The target was a DUF2262 domain-containing protein from Capnocytophaga.

Target sequence: MKTITSNDLKNNQATILFNENPLTLVLEPDGEPLENTLKLTNSLIPRLNEMDGKAKKYLAKECLDTYNNKIRGEDKARLDLHSFENQLVLDEISFVGDDFMLFFYKGILEDFTWMASSSDGENFDEFDILT

Starting minibinder sequence: MKKVKDYTFEELVELIDKAEYGLKQGEKYDFYKYFNTASAIITNKKGIDFTDFLSDEEFLLREKNPEEKEKLTYKIIDKMKEYAEELKDEFN

Computed backbone of the complex, before any changes:
């Protein structure tokens, strides 16, 4: 993957291909120079496969029991960790400031978005489930 | 970058206030930066995550009903303020 420059952005966003799917990159400077947010973005791009795997494992760890026991109801099959991970498709990454990242996943259930965030750029430490 | 364990009490309170403000203003990404970081700090100190601040019924309502999601997110923020005060003496 190639380095993203400010000229590649439209409304502080760019779209790249990741595993043959469109992936939206959103940059939110949050009081930092855009250059610092671009640096964060470009430091992540070479590690996308690694970080995607980490985020999926984190989301499965945190969300699987809630999905199986509360969200799916009787209409959907139970999943295990592996099948939960495999149904997630990375849809958007938001880079906030110079040190914060949000990974947004589609899949498993229509209309649901599964979000994992990292406050240190290496580990995912929080999640949310969005509709 | 700053590790979750290295935040001070004053910084946690500021994150919670910024999360509340971002929620009121509809600032999606800034909100999550502040809210998620504050939640991670509390989890690191206390071992509870923000979904434990709601009953099972409230959690399901939050996840399935957009109007209730905002109301219940404010309830979580209020609980974060309470837990921050309980944890005050555990910060550097």

All structures and binding changes described here were computed by a predictive model rather than measured.

Predicted binding strength for the Ala40Arg variant was far lower than for the starting design. Ala40, on the binder's second helix, had rested against target Asp125, and the variant could not be placed reliably. Arginine might seem a good partner for aspartate, but there was probably too little room for it.

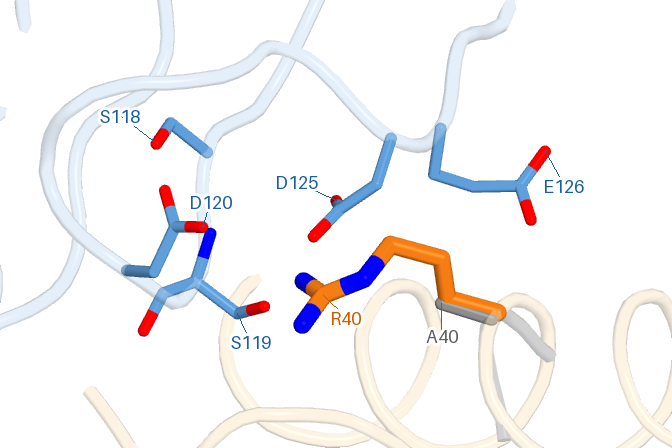
Ala40Arg overlaid on the earlier pose near target Ser119, Asp125 and Glu126, with the old side chain gray, the new one orange and target residues blue. Dashes in these pictures mark polar contacts in a single prediction; only those that persist from model to model count as bonds in the text.

Modelled engagement of the target by the Ala40Lys/Thr43Arg variant waned relative to the start. Binder Thr43 had only grazed target Glu126, and no dependable complex emerged. Crowding at position 40 was again plausible, although either replacement could have contributed.

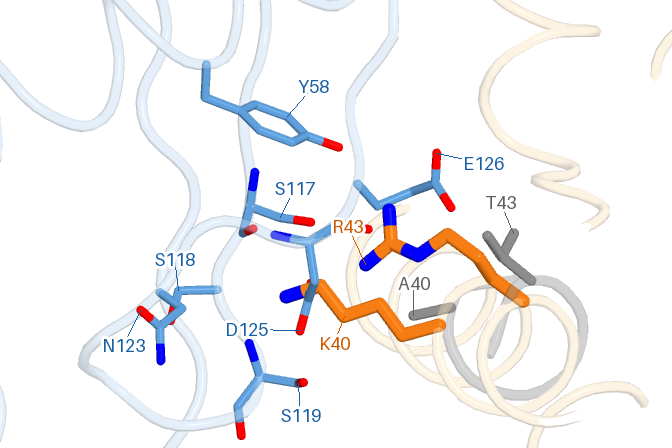
Ala40Lys/Thr43Arg overlaid on the earlier pose near target Asn123, Asp125 and Glu126.

When introduced into the starting binder, Lys2His/Tyr32Leu was predicted to impair binding severely. Binder Tyr32 had lain across target Leu102, Met115, Asp128 and Leu130, whereas Lys2 hardly reached target Ser119. The variant's placement was uncertain, but removing a ring from that largely hydrophobic surface seemed the likelier cause.

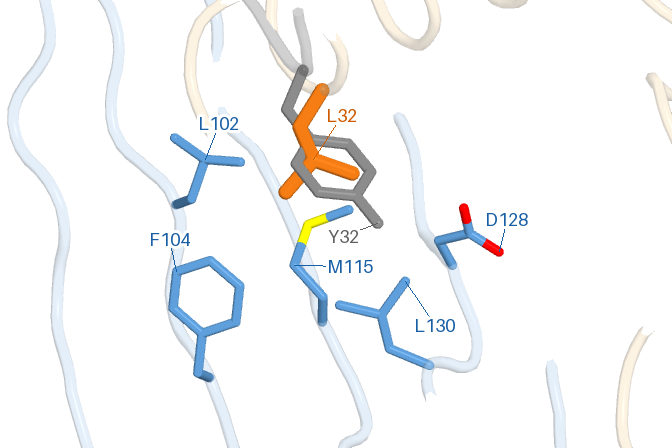
Tyr32Leu beside target Leu102, Phe104, Met115 and Leu130.

The binder with Tyr32Phe was expected to bind about as avidly as the start, which remained the current lead. Phenylalanine still met target Leu102, Met115 and Leu130, and exchanged Asp128 for Phe104. This suggested that the ring mattered more than its hydroxyl.

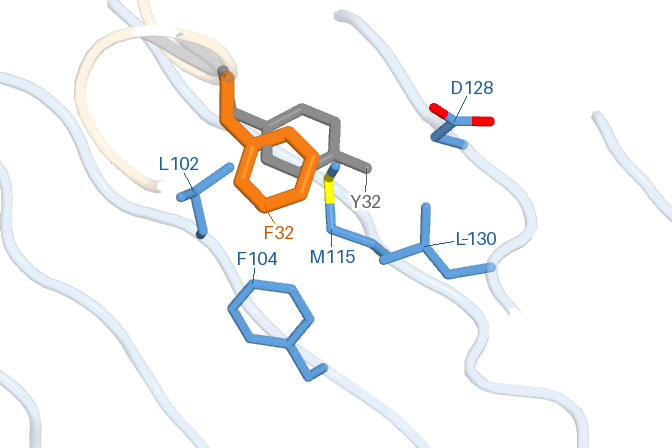
Tyr32Phe among target Leu102, Phe104, Met115, Asp128 and Leu130.

The computed outcome of Asn36His/Lys69Tyr was a less stable complex. Binder Asn36 had hydrogen-bonded to target Ser117, and Lys69, on the binder's fourth helix, to the backbone of target Ile129. Either bond might have been disrupted, but there was no trustworthy structure to show it.

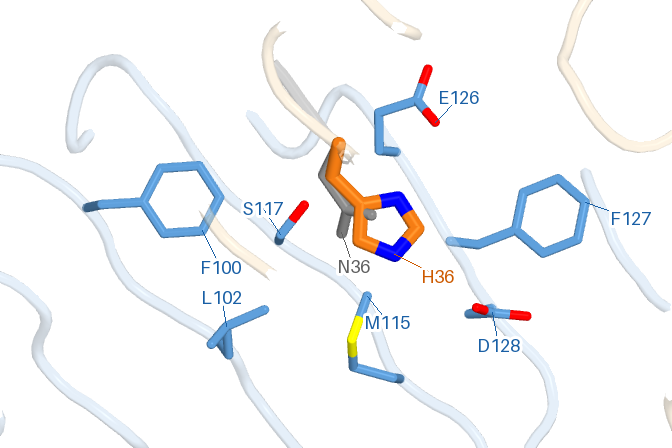
Asn36His near target Met115, Ser117 and Glu126.

Predicted binding strength for the Glu63Asp variant was roughly level with the current lead. The shorter side chain, on the binder's third helix, still touched target Ile129 but lost a backbone hydrogen bond with Thr131. It also kept a negative charge beside target Asp128, so any repulsion there presumably persisted.

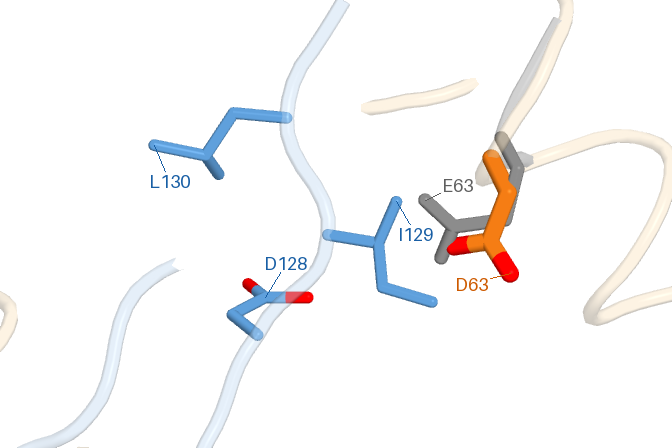
Glu63Asp beside target Asp128, Ile129 and Leu130.

Engagement of the target by the Asn36Ala variant weakened in the prediction. No bound arrangement could be assigned with confidence. Alanine cannot reproduce the side-chain hydrogen bond to target Ser117 and offers less surface to Glu126, so the asparagine had probably been contributing usefully.

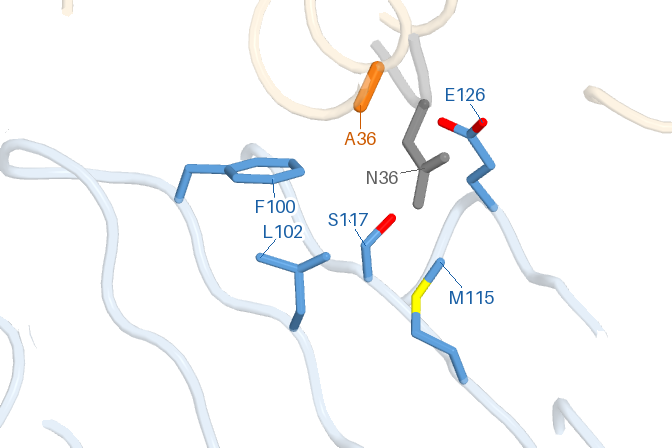
Asn36Ala near target Phe100, Ser117 and Glu126.

Introducing Tyr29Phe/Asn36Asp greatly impaired predicted binding. Binder Tyr29 had covered target Val26, Glu28, Ser94 and Phe104 while hydrogen-bonding to Glu92. The pair removed that tyrosine's hydroxyl and put an acid at a position facing target Glu126. Both changes were plausible liabilities, though the complex was too uncertain to separate them.

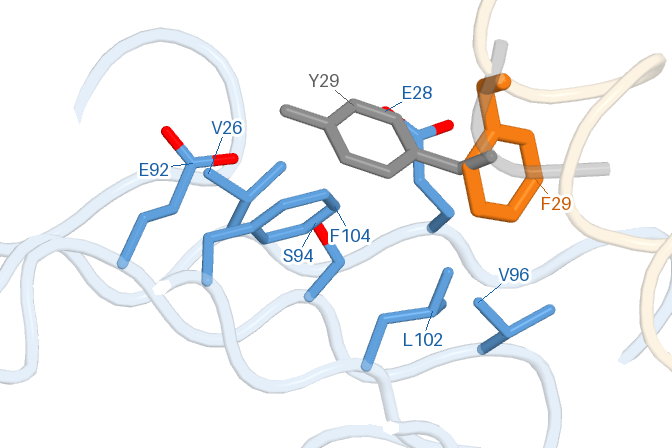
Tyr29Phe among target Val26, Glu28, Glu92, Ser94 and Phe104.

The binder with Lys69Arg was expected to bind far more avidly than the start, and it became the current lead. Arginine retained the hydrogen bond to the backbone of target Ile129 and added a salt bridge with Asp128. Its broad guanidinium group can serve two partners at once, which probably explained the gain, even as binder Thr51 lost contact with target Phe127.

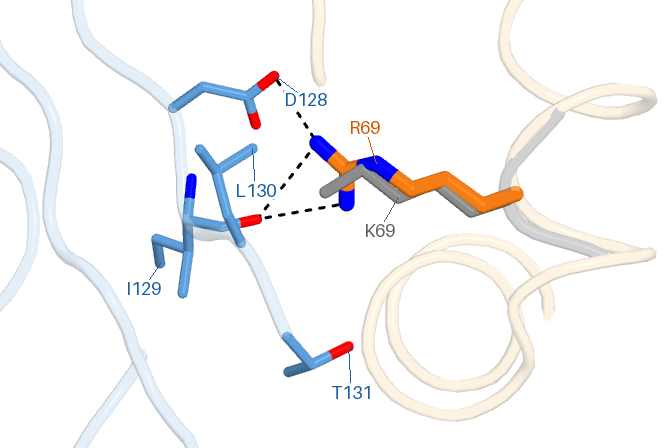
Lys69Arg beside target Asp128, Ile129, Leu130 and Thr131.

The modelled outcome of Tyr32Val/Thr37Phe was a sharply destabilized complex. Binder Tyr32 had been seated on target Leu102, Met115 and Asp128, while Thr37 only skimmed target Phe100 and Ser119. Valine may have left a gap, or phenylalanine may have crowded the surface; the variant gave no reliable geometry to check.

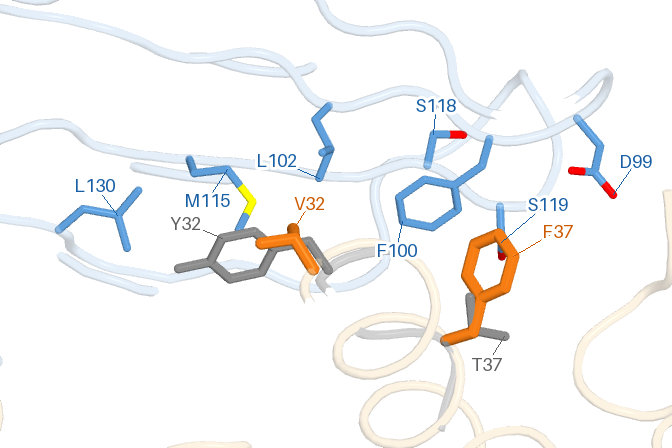
Tyr32Val/Thr37Phe overlaid on the earlier pose near target Phe100, Leu102, Met115 and Ser119.

Predicted binding strength for the Gly22Phe/Asn36Tyr variant was higher than for the current lead, and both replacements were carried forward. Binder Tyr36 gave up the asparagine's bond to target Ser117 but spread across Leu102, Met115, Glu126 and Asp128, hydrogen-bonding to the last. A ring with a polar tip suited this hydrophobic patch edged with acids. Position 22, on the binder's first helix, made no consistent target contact before or after, so Tyr36 was the likelier contributor, though it was not tested alone.

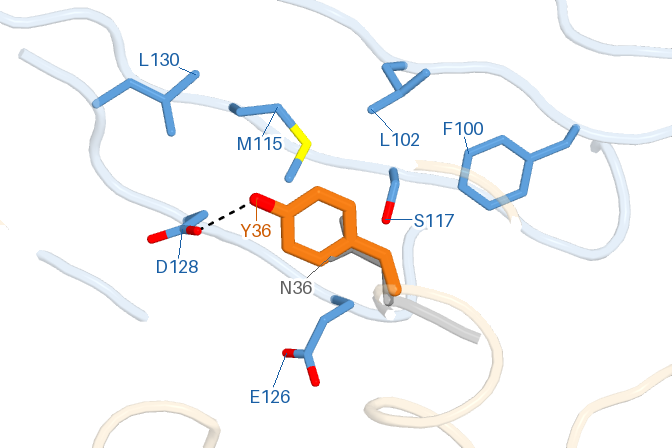
Asn36Tyr among target Leu102, Met115, Ser117, Glu126 and Asp128.

Computed engagement of the target by the Lys33Arg/Tyr36His variant fell steeply. Binder Arg33 preserved the lysine's salt bridges to target Asp30 and Asp99 and added one to Asp98. His36 hydrogen-bonded to target Ser117 but no longer reached Leu102, Met115 or Asp128. Losing the tyrosine's contacts apparently outweighed the extra charge pairing.

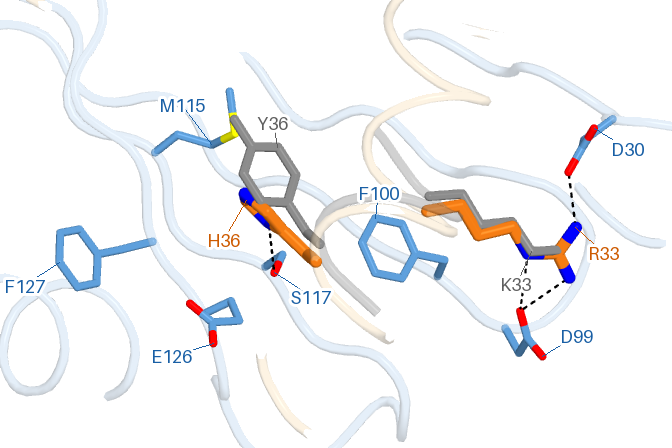
Lys33Arg/Tyr36His near target Asp30, Asp99, Met115 and Ser117.

When introduced into the current lead, Lys33Arg/Tyr36Phe impaired predicted binding. Binder Arg33 made the same contacts as lysine, and Phe36 stayed on target Leu102 and Met115 but lacked the hydrogen bond to Asp128. The milder loss than with histidine suggested that both the hydrophobic ring and the hydroxyl counted, although a cost from Arg33 could not be excluded.

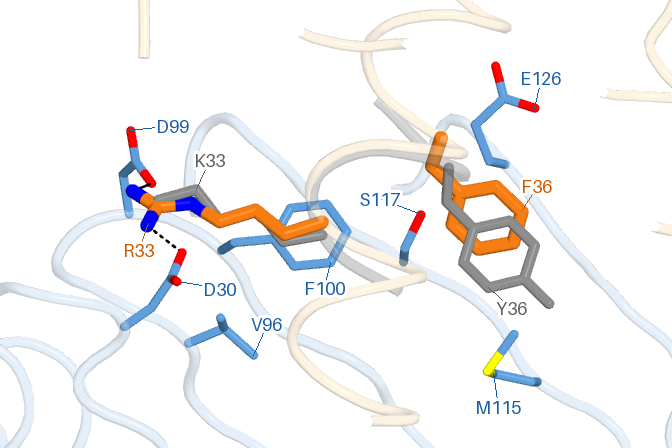
Lys33Arg/Tyr36Phe near target Asp30, Asp99, Phe100 and Met115.

The binder with Asp30Thr/Arg62Tyr was expected to bind about as avidly as the current lead and was not kept. Threonine removed a binder charge from beside target Glu28 and Asp30, while tyrosine turned binder Arg62's salt bridge with target Asp128 into a hydrogen bond. Relief at one site may have offset a loss at the other, or neither mattered much.

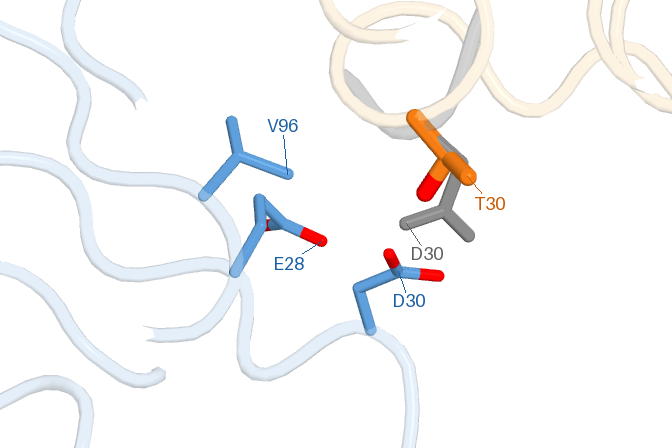
Asp30Thr on the binder, beside target Glu28, Asp30 and Val96.

The predicted outcome of Thr51Leu/Glu63Ile was a more stable complex, and this variant became the current lead. Leu51, in a binder loop, leaned on target Phe127 as threonine had. Ile63 kept the contact with target Ile129, reached Phe112 and added a hydrogen bond between its own backbone and that of target Thr131. A hydrophobic side chain plausibly suited those nonpolar neighbours better than an acid, but the gain belonged to the pair.

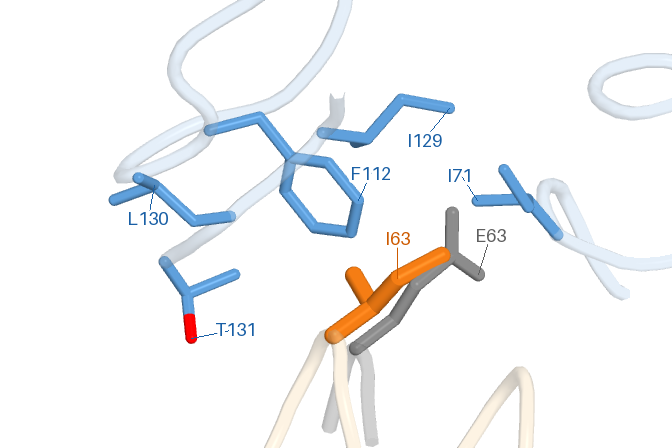
Glu63Ile among target Phe112, Ile129 and Thr131.

Modelled binding strength for the Tyr32Lys/Lys33Phe variant was lower than for the current lead. The binder shifted on the target. Its Lys32 formed a salt bridge with target Glu92 and still touched Phe104, but abandoned Phe100, Leu102 and Met115. Binder Phe33 lost the salt bridge to target Asp30 and the contact with Phe100. The surface seemed to prefer the ring and the positive charge in their original order.

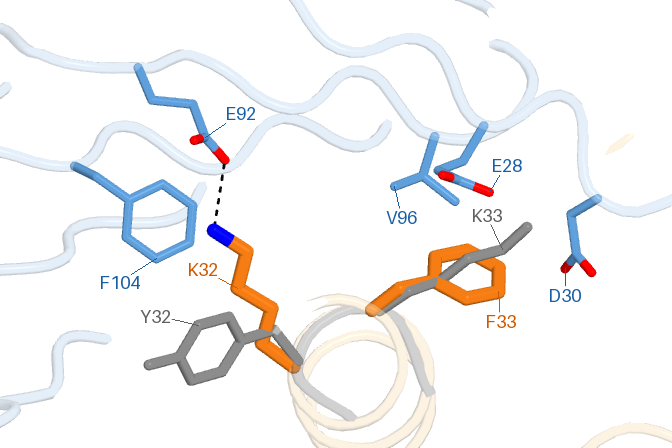
Tyr32Lys/Lys33Phe near target Asp30, Glu92 and Phe104, with the old binder overlaid on the new pose.

Predicted engagement of the target by the Asp30Glu/Ile63Val variant persisted essentially unchanged, and the current lead stood. Binder Glu30 remained an acid beside target Glu28 and Asp30. Val63 lost the backbone-to-backbone bond with target Thr131 but still met Phe112 and Ile129, so these conservative replacements appeared to preserve the chemistry that mattered.

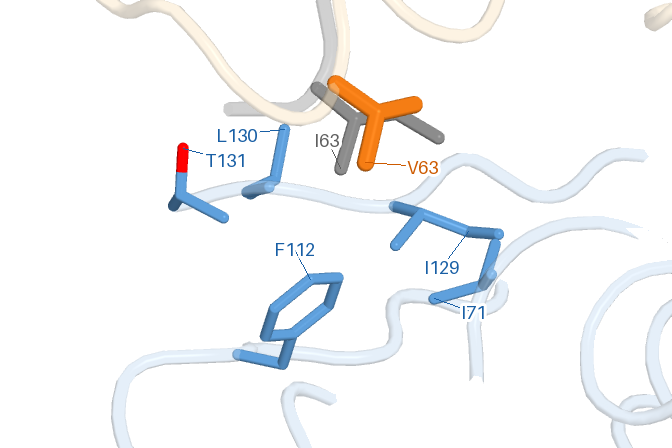
Ile63Val among target Phe112, Ile129 and Thr131.

Introducing Lys33Tyr/Ser39Asn was predicted to impair binding badly. Binder Tyr33 still touched target Phe100 but lost Val96 and the salt bridge to Asp30, and neighbouring binder Tyr34 lost its hydrogen bond to that same acid. Binder Asn39 stayed against target Glu126 without the serine's hydrogen bond. Losing polar anchors at both acids probably accounted for the drop, with each replacement's share unknown.

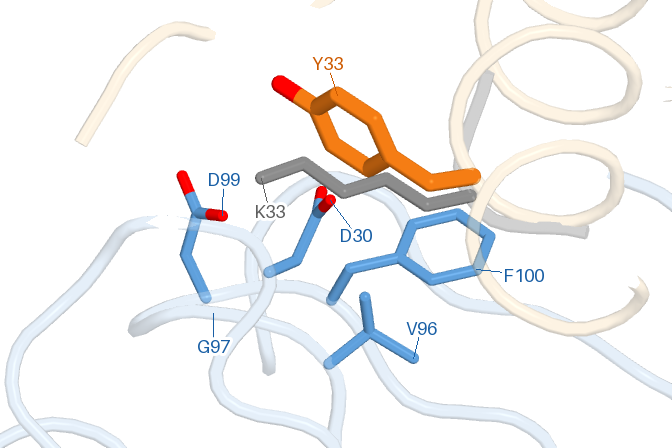
Lys33Tyr near target Asp30, Val96, Asp99 and Phe100.

The binder with Leu60Ile/Lys64Arg was expected to bind about as avidly as the current lead and was not adopted. Both original residues, on the binder's third helix, had only brushed the target. Ile60 settled against target Lys70, and Arg64 hydrogen-bonded to the backbone of target Ile71. The contacts did not explain why these additions brought no benefit.

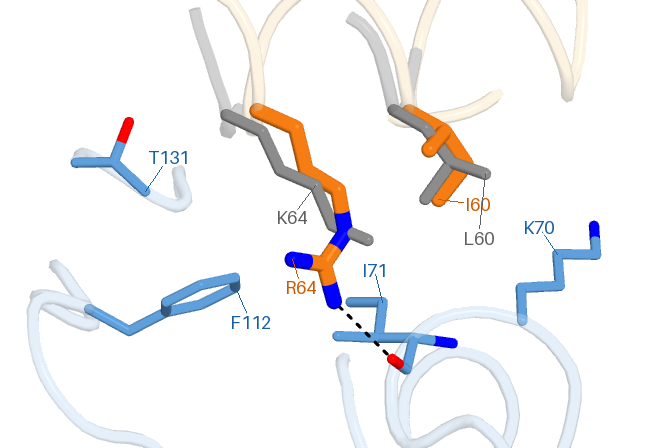
Leu60Ile/Lys64Arg near target Lys70, Ile71, Phe112 and Thr131.

The best design of the series carried Gly22Phe/Asn36Tyr/Thr51Leu/Glu63Ile/Lys69Arg. It had a confidently modelled interface and was predicted to bind far better than the start.

Final sequence: MKKVKDYTFEELVELIDKAEYFLKQGEKYDFYKYFYTASAIITNKKGIDFLDFLSDEEFLLRIKNPEEREKLTYKIIDKMKEYAEELKDEFN

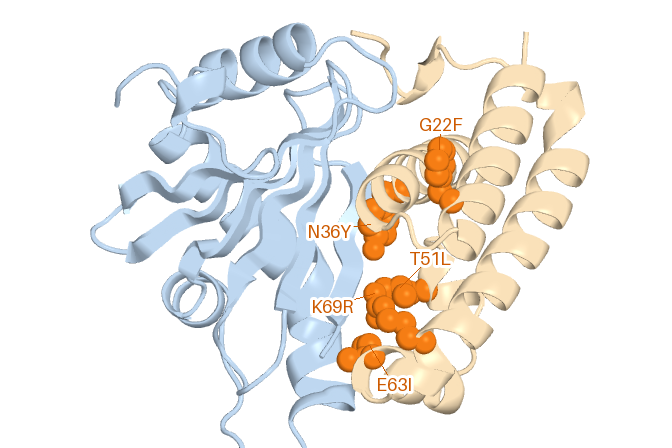
The whole final complex, with the target pale blue, the binder pale orange and the side chains that differ from the start as orange spheres.

Overall, the predictions favored a binder that covered the target's hydrophobic strands with aromatic rings and paired with the acids around them. On the binder's second helix, that meant tyrosine or phenylalanine at position 32 and tyrosine at 36, lying over target Phe100, Leu102 and Met115, with the latter tyrosine also bonding to target Asp128. The best design also kept binder Tyr29, Lys33 and Ser39, which engaged target Glu92, Asp30 and Glu126 respectively, although those binder positions were varied only in paired replacements.

Along the end of the target chain, the clearest preference was for arginine at binder position 69, bridging target Asp128 and the Ile129 backbone. The predictions also favored isoleucine or valine at binder position 63 against target Phe112 and Ile129, together with binder Leu51 against target Phe127. Binder positions 30, 60, 62 and 64 tolerated the replacements tried.

The predictions disfavored variants with long basic side chains in place of binder Ala40, a nonaromatic residue at 32, an aromatic one at 33, or alanine, aspartate or histidine at 36. Although the site was acidic, positive charge appeared to help only where it could reach a partner without crowding the interface or displacing a ring.